# Exploring a minibinder interface on an OmpR/PhoB-type protein

The target is an OmpR/PhoB-type domain-containing protein from Candidatus Pelagibacterales, and the sequence here may be just one domain of it.

Target sequence: MHQNNKINILCFSDDDFSNSLNELKEHLSFNLSFVKRENINEQCHKYDTLLIHETILNDKKLLNLLNNISSTKILISKSKNFNKFNYDEKLDIPIRINELNKKVVELKVKKKFLSNSSIKIKDYILDKNEKILKKNTSSIILTEKEIQLLELLFKENNFLKKKIILEAVWKYAPDADTHTVETHIYRLRKKIIDKFKDNNFIINTKEGYKI

The starting design, a 94-residue minibinder: MSEEQREYMKEYLEELRKLPPKPDKKTVKVSPELKEEIKEIMRKFVEELLKNKEGMGTEKERAEVIAFEAVFLIALSQSIPLSKAIEILLEVLA

Computed backbone of the complex, before any changes:
């Protein structure tokens, strides 16, 4: 059953993958389209998300072109870490149809939620364009990771454990042995306490972190 | 895997095979060595799905879902045509 507002996906891959995916399009939860490489800049704005297979990123010109396009991107890759390319979500090979359909829907919902350039969090305003958190006449400067952290905690509206935050914000495996989350939250809390005298902006319990 | 499940999978794959082919599709060759690797991957994945779906739906429904997911996984993961993935799975089930 087709929905009137089905998600539109533009796929960039080699011919073999594109052909295989296109044969299965009736089983996808989204509308699938393909364009030639020379038409990418003209066409990409018409689609909700780009689906990009790692094999086309061997072409350095295409890699640079796609990195400069602002569209949301899903990378299909065997590698755990693909640091040379900017993507919003990753699908691991081997590809399961349920995961592909789920990731596409989840990314659309996530991006619609995050499209607000200013978000009210408690008595504060998070201004994503200026990268500041402000209350009344006072503000603090935020890093990109701090913004992503605050948006995640606000969206979920529940306690999130370190492993979930680490995977969502830093794209590490959930079992990575690192103190990245604790360190960043400590520094962020200190900035908030120092400027706003608010000890309770981010709550830390054994159930995890919550705004 | 029961003989009944095997027969349901074969029946489903033969019906799926009847879907119209693309008119301009080129034959994709899979080397005998790659084909044997794909067969082993399919056997392992089918075994995994049989365990994971135990008790779900009817036996026919489970078999059809398993055959579909195995073909889809291989076609996308190996970037080979659906028709070739079906052929290989039918050989595994023979």
């Amino acid at each position: 059953m087709h929905q009137n507002n089905k998600i539109n996906i533009l796929c960039f891959s080699d011919d073999d993958f594109s052909n295989s995916l296109n044969e299965l399009k009736e089983h996808l939860s989204f509308n699938l389209s393909f364009v030639k490489r020379e038409n990418i800049n003209e066409q990409c704005h018409k689609y909700d998300t780009l689906l990009i297979h790692e094999t086309i990123l061997n072409d350095k010109k295409l890699l640079n072109l796609l990195n400069n396009i602002s569209s949301t991107k899903i990378l299909i890759s065997k590698s755990k870490n693909f640091n040379k390319f900017n993507y919003d979500e990753k699908l691991d090979i081997p590809i399961r149809i349920n995961e592909l359909n789920k990731k596409v829907v989840e990314l659309k919902v996530k991006k619609k939620f995050l499209s607000n350039s200013s978000i009210k969090i408690k008595d504060y305003i998070l201004d994503k364009n200026e990268k500041i958190l402000k209350k009344n006449t006072s503000s603090i400067i935020l890093t990109e990771k701090e913004i992503q952290l605050l948006e995640l905690l606000f969206k979920e509206n529940n306690f999130l454990k370190k492993k979930i935050i680490l995977e969502a914000v830093w794209k590490y495996a959930p079992d990575a042995d690192t103190h990245t989350v604790e360190t960043h939250i400590y520094r962020l809390r200190k900035k908030i306490i120092d400027k706003f005298k608010d000890n309770n902006f981010i709550i830390n319990t054994k159930e995890g972190y919550k705004i | 895997m029961s003989e009944e499940q095997r027969e349901y999978m074969k029946e489903y794959l033969e019906e799926l095979r009847k879907l119209p082919p693309k008119p301009d599709k080129k034959t994709v060759k899979v080397s005998p060595e790659l084909k044997e690797e794909i067969k082993e991957i399919m056997r392992k994945f089918v075994e995994e799905l049989l365990k994971n779906k135990e008790g779900m739906g009817t036996e026919k429904e489970r078999a059809e879902v398993i055959a579909f997911e195995a073909v889809f996984l291989i076609a996308l993961s190996q970037s080979i045509p659906l028709s070739k993935a079906i052929e290989i799975l039918l050989e595994v089930l023979a």

The site on the target is a hydrophobic patch formed by Phe17, Leu21, Leu24, Pro94, Ile95 and Ile97, bordered by polar residues including Asp16, Ser20, Glu23, His27 and Arg96. The binder meets it mainly through helix 3.

All structures and outcomes below are computed, so treat them as plausible predictions that no measurement has confirmed. Each round edits the baseline, the best design so far, and is compared with it.

## Round 1: Leu76→Val

Binder Leu76, on helix 3, nestles among target Phe17, Ser20, Leu21, Leu24 and Ile95. Can you tell whether Leu76→Val affects binding?

Prediction: It seems to, as binding weakens sharply and the baseline stays. The variant has no reliable placement on the target. Valine is shorter and branches nearer the backbone, so it probably cannot fill this hydrophobic pocket.

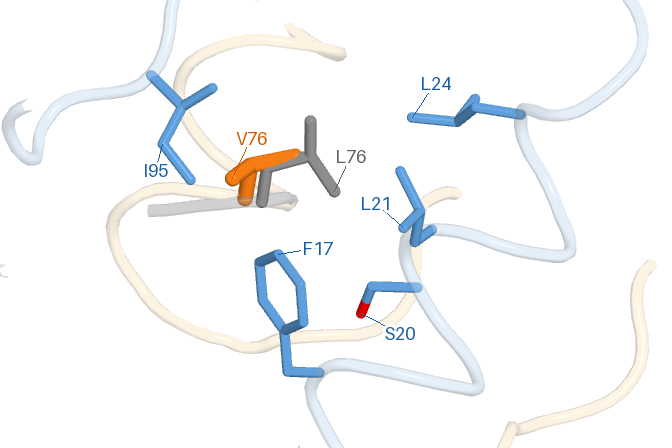
Leu76→Val is overlaid on the earlier pose, with the old side chain gray, the new one orange, and target Phe17, Leu21, Leu24 and Ile95 blue. In every panel, a dashed line is a polar contact in that particular model; the description keeps to bonds found in a majority of the models.

## Round 2: Lys22→Pro/Ser31→Thr/Ser79→Gly

In the binder's loops, Lys22 grazes target Asn19 and Glu23, Ser31 has no lasting contact, and Ser79 rests on target Asp16 and Phe17. True or false: these edits would cost some binding?

Prediction: True, much binding is lost, and the edits are dropped. No dependable complex emerges. Proline restricts a backbone and glycine loosens it, so loop shape may suffer, but no single edit can be blamed.

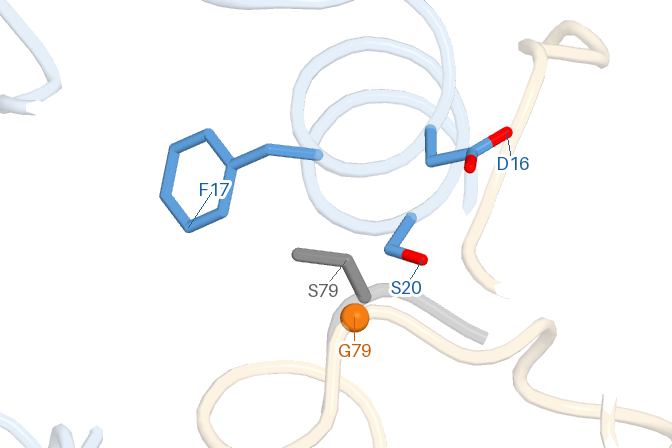
Ser79→Gly is overlaid on the earlier pose beside target Asp16, Phe17 and Ser20.

## Round 3: Phe72→Met

Binder Phe72, on helix 3, lies against target Leu24 and Ile97. Does Phe72→Met compromise binding relative to the baseline?

Prediction: No, it is a large improvement and becomes the baseline. Met72 keeps both contacts and adds target His27. Binder Ile41 now reaches target Pro94, and binder Leu76 reaches target Ile97. A flexible chain may let the surfaces settle together better than a rigid ring does.

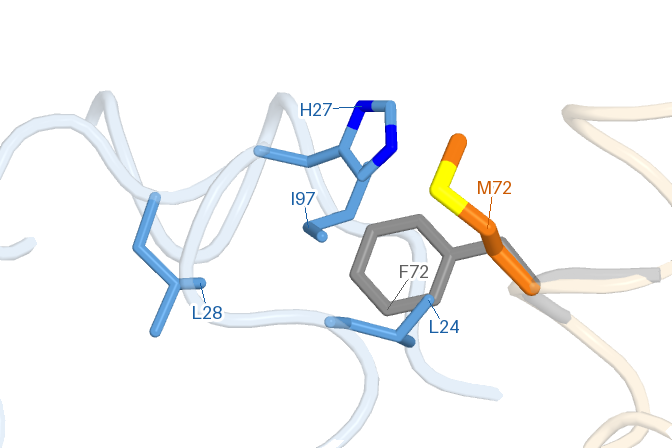
Phe72→Met is shown with target Leu24, His27, Leu28 and Ile97.

## Round 4: Leu73→Ile

Binder Leu73, on helix 3, touches target Pro94, Ile95 and Arg96. Would you expect Leu73→Ile to affect binding?

Prediction: It doesn't appear to, so the baseline keeps leucine. Ile73 touches only target Arg96, which suggests that the other two contacts are dispensable at this position.

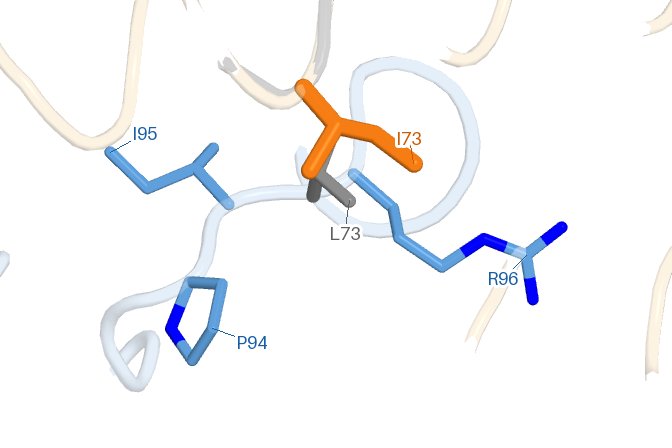
Leu73→Ile is shown with target Pro94, Ile95 and Arg96.

## Round 5: Phe45→Ile/Leu76→Met/Ser79→Asn

Binder Phe45, on helix 2, leans on target Arg96. Binder Leu76 fills the hydrophobic pocket, while Ser79 meets target Asp16 and Phe17. True or false: editing all three would sacrifice binding?

Prediction: True, binding falls steeply, and the baseline stands. The model cannot place this variant with certainty. Reshaping three contacting side chains may spoil the fit, though their separate effects are unknown.

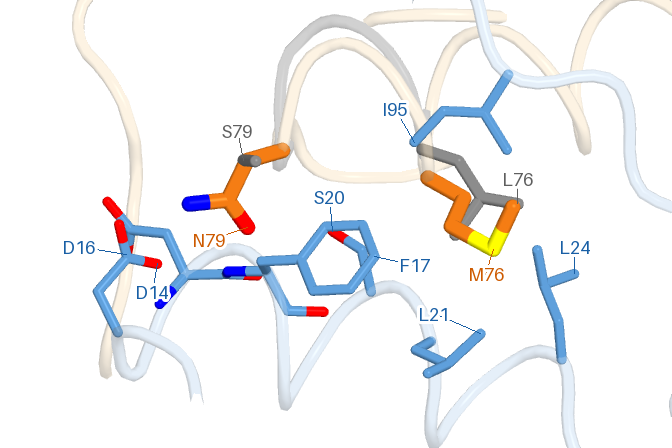
Leu76→Met/Ser79→Asn is overlaid on the earlier pose near target Asp16, Phe17, Leu21, Leu24 and Ile95.

## Round 6: Lys26→Tyr

Lys26, in a binder loop, forms a salt bridge with target Asp16. Does Lys26→Tyr compromise binding?

Prediction: No, binding improves, and Tyr26 is carried forward. It lies against target Asp16, Asn19 and Ser20, and hydrogen-bonds to Glu23 and to Ser20's backbone and side chain. Binder Thr27 and Val28 also gain hydrogen bonds to target Asp16. This network probably anchors the loop better than one flexible charge pair.

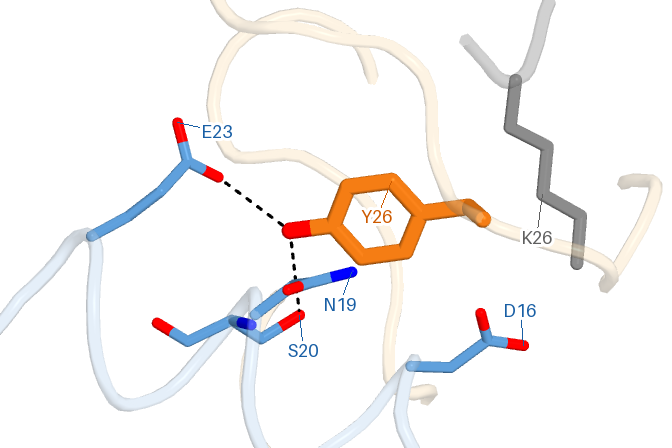
Lys26→Tyr is shown with target Asp16, Asn19, Ser20 and Glu23, the old binder overlaid on the new pose.

## Round 7: Glu48→Gln/Phe68→Leu/Leu76→Arg

Binder Glu48, on helix 2, forms a salt bridge with target Arg96. On helix 3, Phe68 touches target His27 and Leu76 occupies the pocket. Can you tell whether these edits affect binding?

Prediction: They seem to, as binding is far weaker, and none is kept. No trustworthy bound arrangement is found. Burying arginine's charge and removing a salt bridge are both plausible causes, which this round cannot separate.

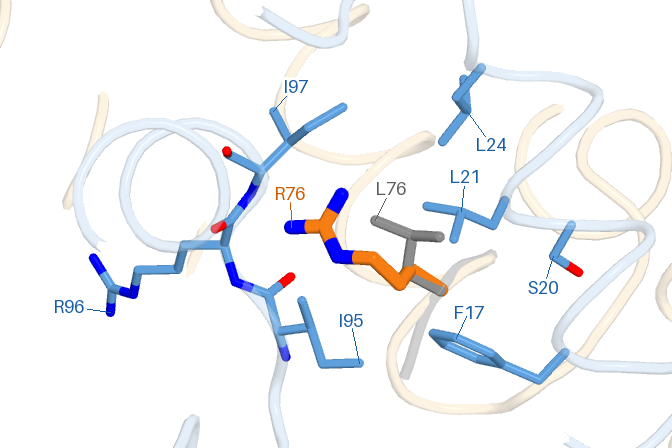
Leu76→Arg is overlaid on the earlier pose among target Phe17, Leu21, Leu24, Ile95 and Ile97.

## Round 8: Glu48→Ser

Binder Glu48 pairs its negative charge with target Arg96. True or false: Glu48→Ser alone would cost some binding?

Prediction: True, the loss is large, so glutamate stays. The variant's position on the target is uncertain. Serine is short and neutral, and the result suggests that Arg96 needs an acidic partner within reach.

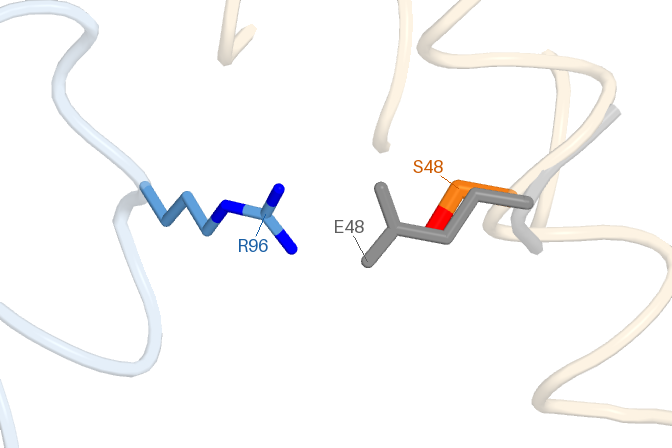
Glu48→Ser is overlaid on the earlier pose beside target Arg96.

## Round 9: Asp24→Tyr/Asn52→Glu/Ala75→Thr

Neither binder Asp24, in a loop, nor Asn52, on helix 2, consistently touches the target. Ala75, on helix 3, makes a backbone hydrogen bond to target Ser20. Do these edits compromise binding?

Prediction: No, they improve it greatly, and all three enter the baseline. Tyr24 lies across target Asn19, Asn22 and Glu23. Thr75 keeps the backbone bond and presses against target Ser20 and Leu24. Glu52 forms a salt bridge with target Arg96, while binder Glu48 loses its own.

Elsewhere, binder Glu69 gains a hydrogen bond to target Asn98, and binder Leu82 loses its packing against target Glu23. Broader coverage of the site may explain the gain, but the credit belongs to the set.

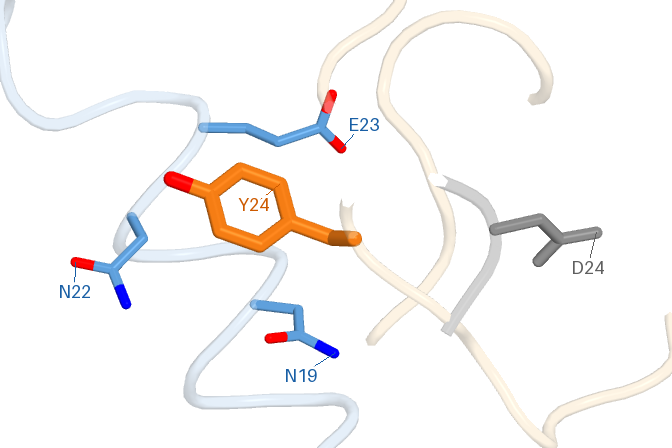
Asp24→Tyr is shown with target Asn19, Asn22 and Glu23, the old binder overlaid on the new pose.

## Round 10: Ser79→Leu

Binder Ser79, in the loop after helix 3, sits against target Asp16 and Phe17. Would you expect Ser79→Leu to affect binding?

Prediction: It seems to, as binding weakens, and serine stays. Leucine touches the same residues, but binder Val28 loses its packing against target Asp16, and binder Ile80 loses its backbone hydrogen bond to target Ser20. The extra bulk may displace these neighbors.

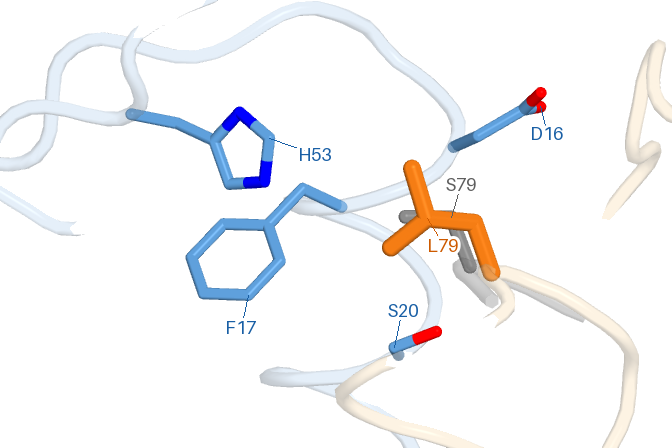
Ser79→Leu is shown with target Asp16, Phe17, Ser20 and His53.

## Round 11: Tyr24→Phe

Binder Tyr24 covers target Asn19, Asn22 and Glu23. True or false: Tyr24→Phe, which removes only a hydroxyl, would cost binding?

Prediction: True, binding declines, and the baseline keeps tyrosine. Phe24 holds no lasting contact, and binder Tyr26 loses its packing against target Ser20, although binder Leu82 again rests on target Glu23. The hydroxyl probably suits this polar surface, even though no specific hydrogen bond accounts for its effect.

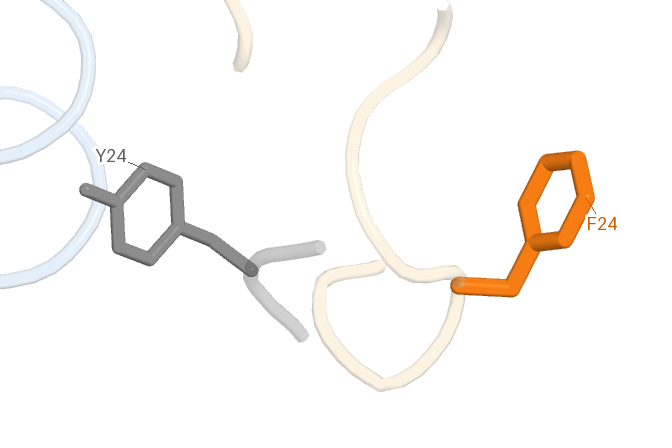
Tyr24→Phe is shown with the old binder overlaid on the new pose and no target residue near enough to draw.

## Round 12: Thr27→Tyr/Phe45→Gln/Leu76→Ile

Binder loop residue Thr27 hydrogen-bonds to target Asp16 through both backbone and side chain. Phe45 touches target Arg96, and Leu76 meets target Leu21, Leu24, Ile95 and Ile97. Do these edits compromise binding?

Prediction: Yes, they do, and the baseline is unchanged. Ile76 keeps the pocket contacts, Gln45 hydrogen-bonds to target Arg96, and binder Glu48 and Leu49 also engage that arginine. However, Tyr27 lets go of the target, and binder Tyr24 and Lys25 lose contacts too. A loosened loop may outweigh the gains, though no edit is tested alone.

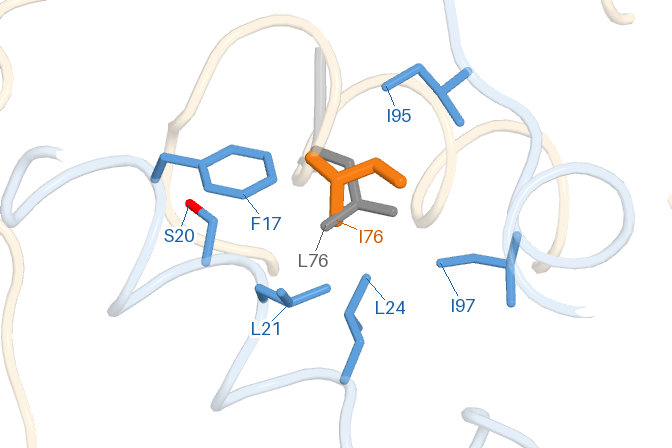
Leu76→Ile is shown among target Phe17, Leu21, Leu24, Ile95 and Ile97.

## Round 13: Glu52→Gln/Glu69→Ser/Leu73→Tyr

Binder Glu52 and Glu69, on helices 2 and 3, both form salt bridges with target Arg96, and Glu69 also bonds to target Asn98. Binder Leu73 touches target Pro94, Ile95 and Arg96. Can you tell whether these edits affect binding?

Prediction: They seem to, as binding drops severely, and all are discarded. The model settles on no convincing complex. Removing both charges may leave Arg96 poorly paired, and tyrosine may crowd the target's loop.

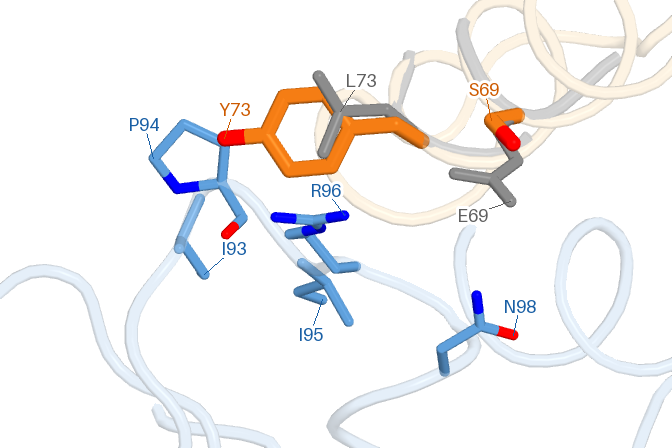
Glu69→Ser/Leu73→Tyr is overlaid on the earlier pose near target Pro94, Ile95, Arg96 and Asn98.

## Round 14: Lys22→Thr

In the baseline, binder loop residue Lys22 rests against target Glu23. True or false: Lys22→Thr would cost some binding?

Prediction: False, binding is retained at about the same level, and lysine stays. Thr22 keeps the contact and adds a hydrogen bond to Glu23. That bond may bring little because it replaces bonds to water.

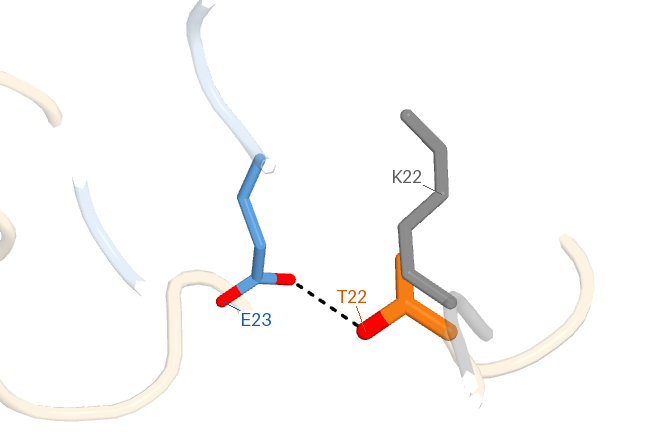
Lys22→Thr is shown beside target Glu23.

## Round 15: Lys25→Arg/Thr27→Tyr/Met72→His

In the binder's loop, Lys25 makes a backbone hydrogen bond to target Asn19, and Thr27 bonds to target Asp16. Binder Met72 touches target Leu24, His27 and Ile97. Do these edits compromise binding relative to the baseline?

Prediction: Yes, binding weakens, and they are not kept. Arg25 and Tyr27 make no sustained contact, binder Tyr24 and Tyr26 lose some packing, and His72 no longer reaches target Ile97. Both a disturbed loop and a more polar residue on the hydrophobic patch could contribute.

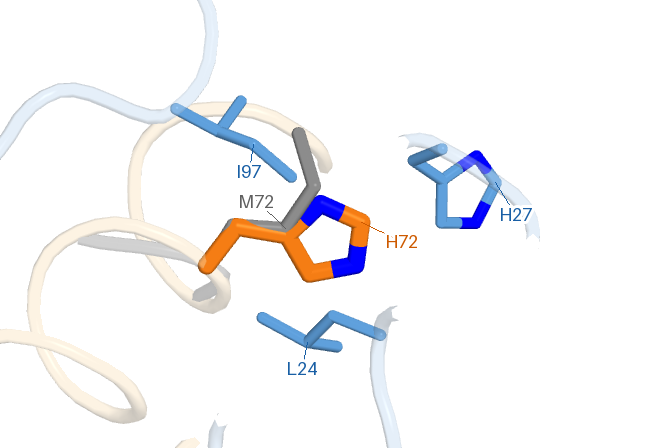
Met72→His is shown with target Leu24, His27 and Ile97.

## What this target wants from a binder

The best design overall carries Asp24→Tyr/Lys26→Tyr/Asn52→Glu/Phe72→Met/Ala75→Thr and is predicted to bind far better than the start.

Its sequence: MSEEQREYMKEYLEELRKLPPKPYKYTVKVSPELKEEIKEIMRKFVEELLKEKEGMGTEKERAEVIAFEAVMLITLSQSIPLSKAIEILLEVLA

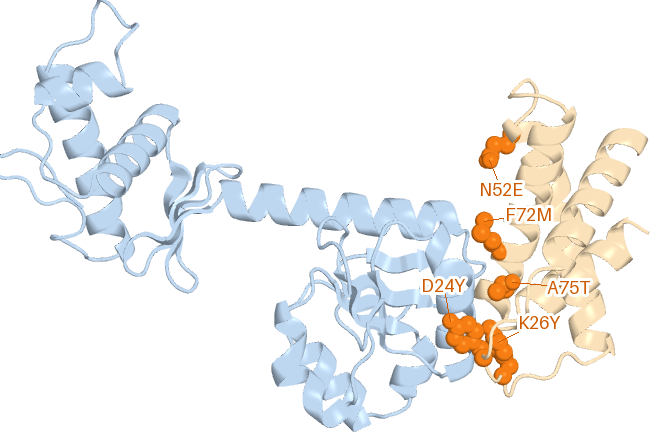
The whole final complex is shown with the target pale blue, the binder pale orange, and side chains that differ from the start as orange spheres.

On the hydrophobic patch, the predictions favor well-fitted nonpolar side chains from binder helix 3: leucine at 76, methionine over phenylalanine at 72, and leucine or isoleucine at 73. Binder Thr75 adds packing, though it is tested only in combination.

Along the target's polar edge, from Asp16 to Glu23, they favor tyrosines at binder positions 24 and 26, supported by the hydrogen bonds of Thr27 and a small serine at 79. Target Arg96 appears to want acidic partners, supplied by binder Glu48 at the start and by Glu52 and Glu69 in the best design, with Phe45 alongside.

The predictions argue against valine at binder position 76, leucine at 79, phenylalanine at 24, and removing an acid from target Arg96 without a replacement. Arginine at binder position 76, histidine at 72 and tyrosine at 27 or 73 also look risky, although that evidence comes only from combined edits.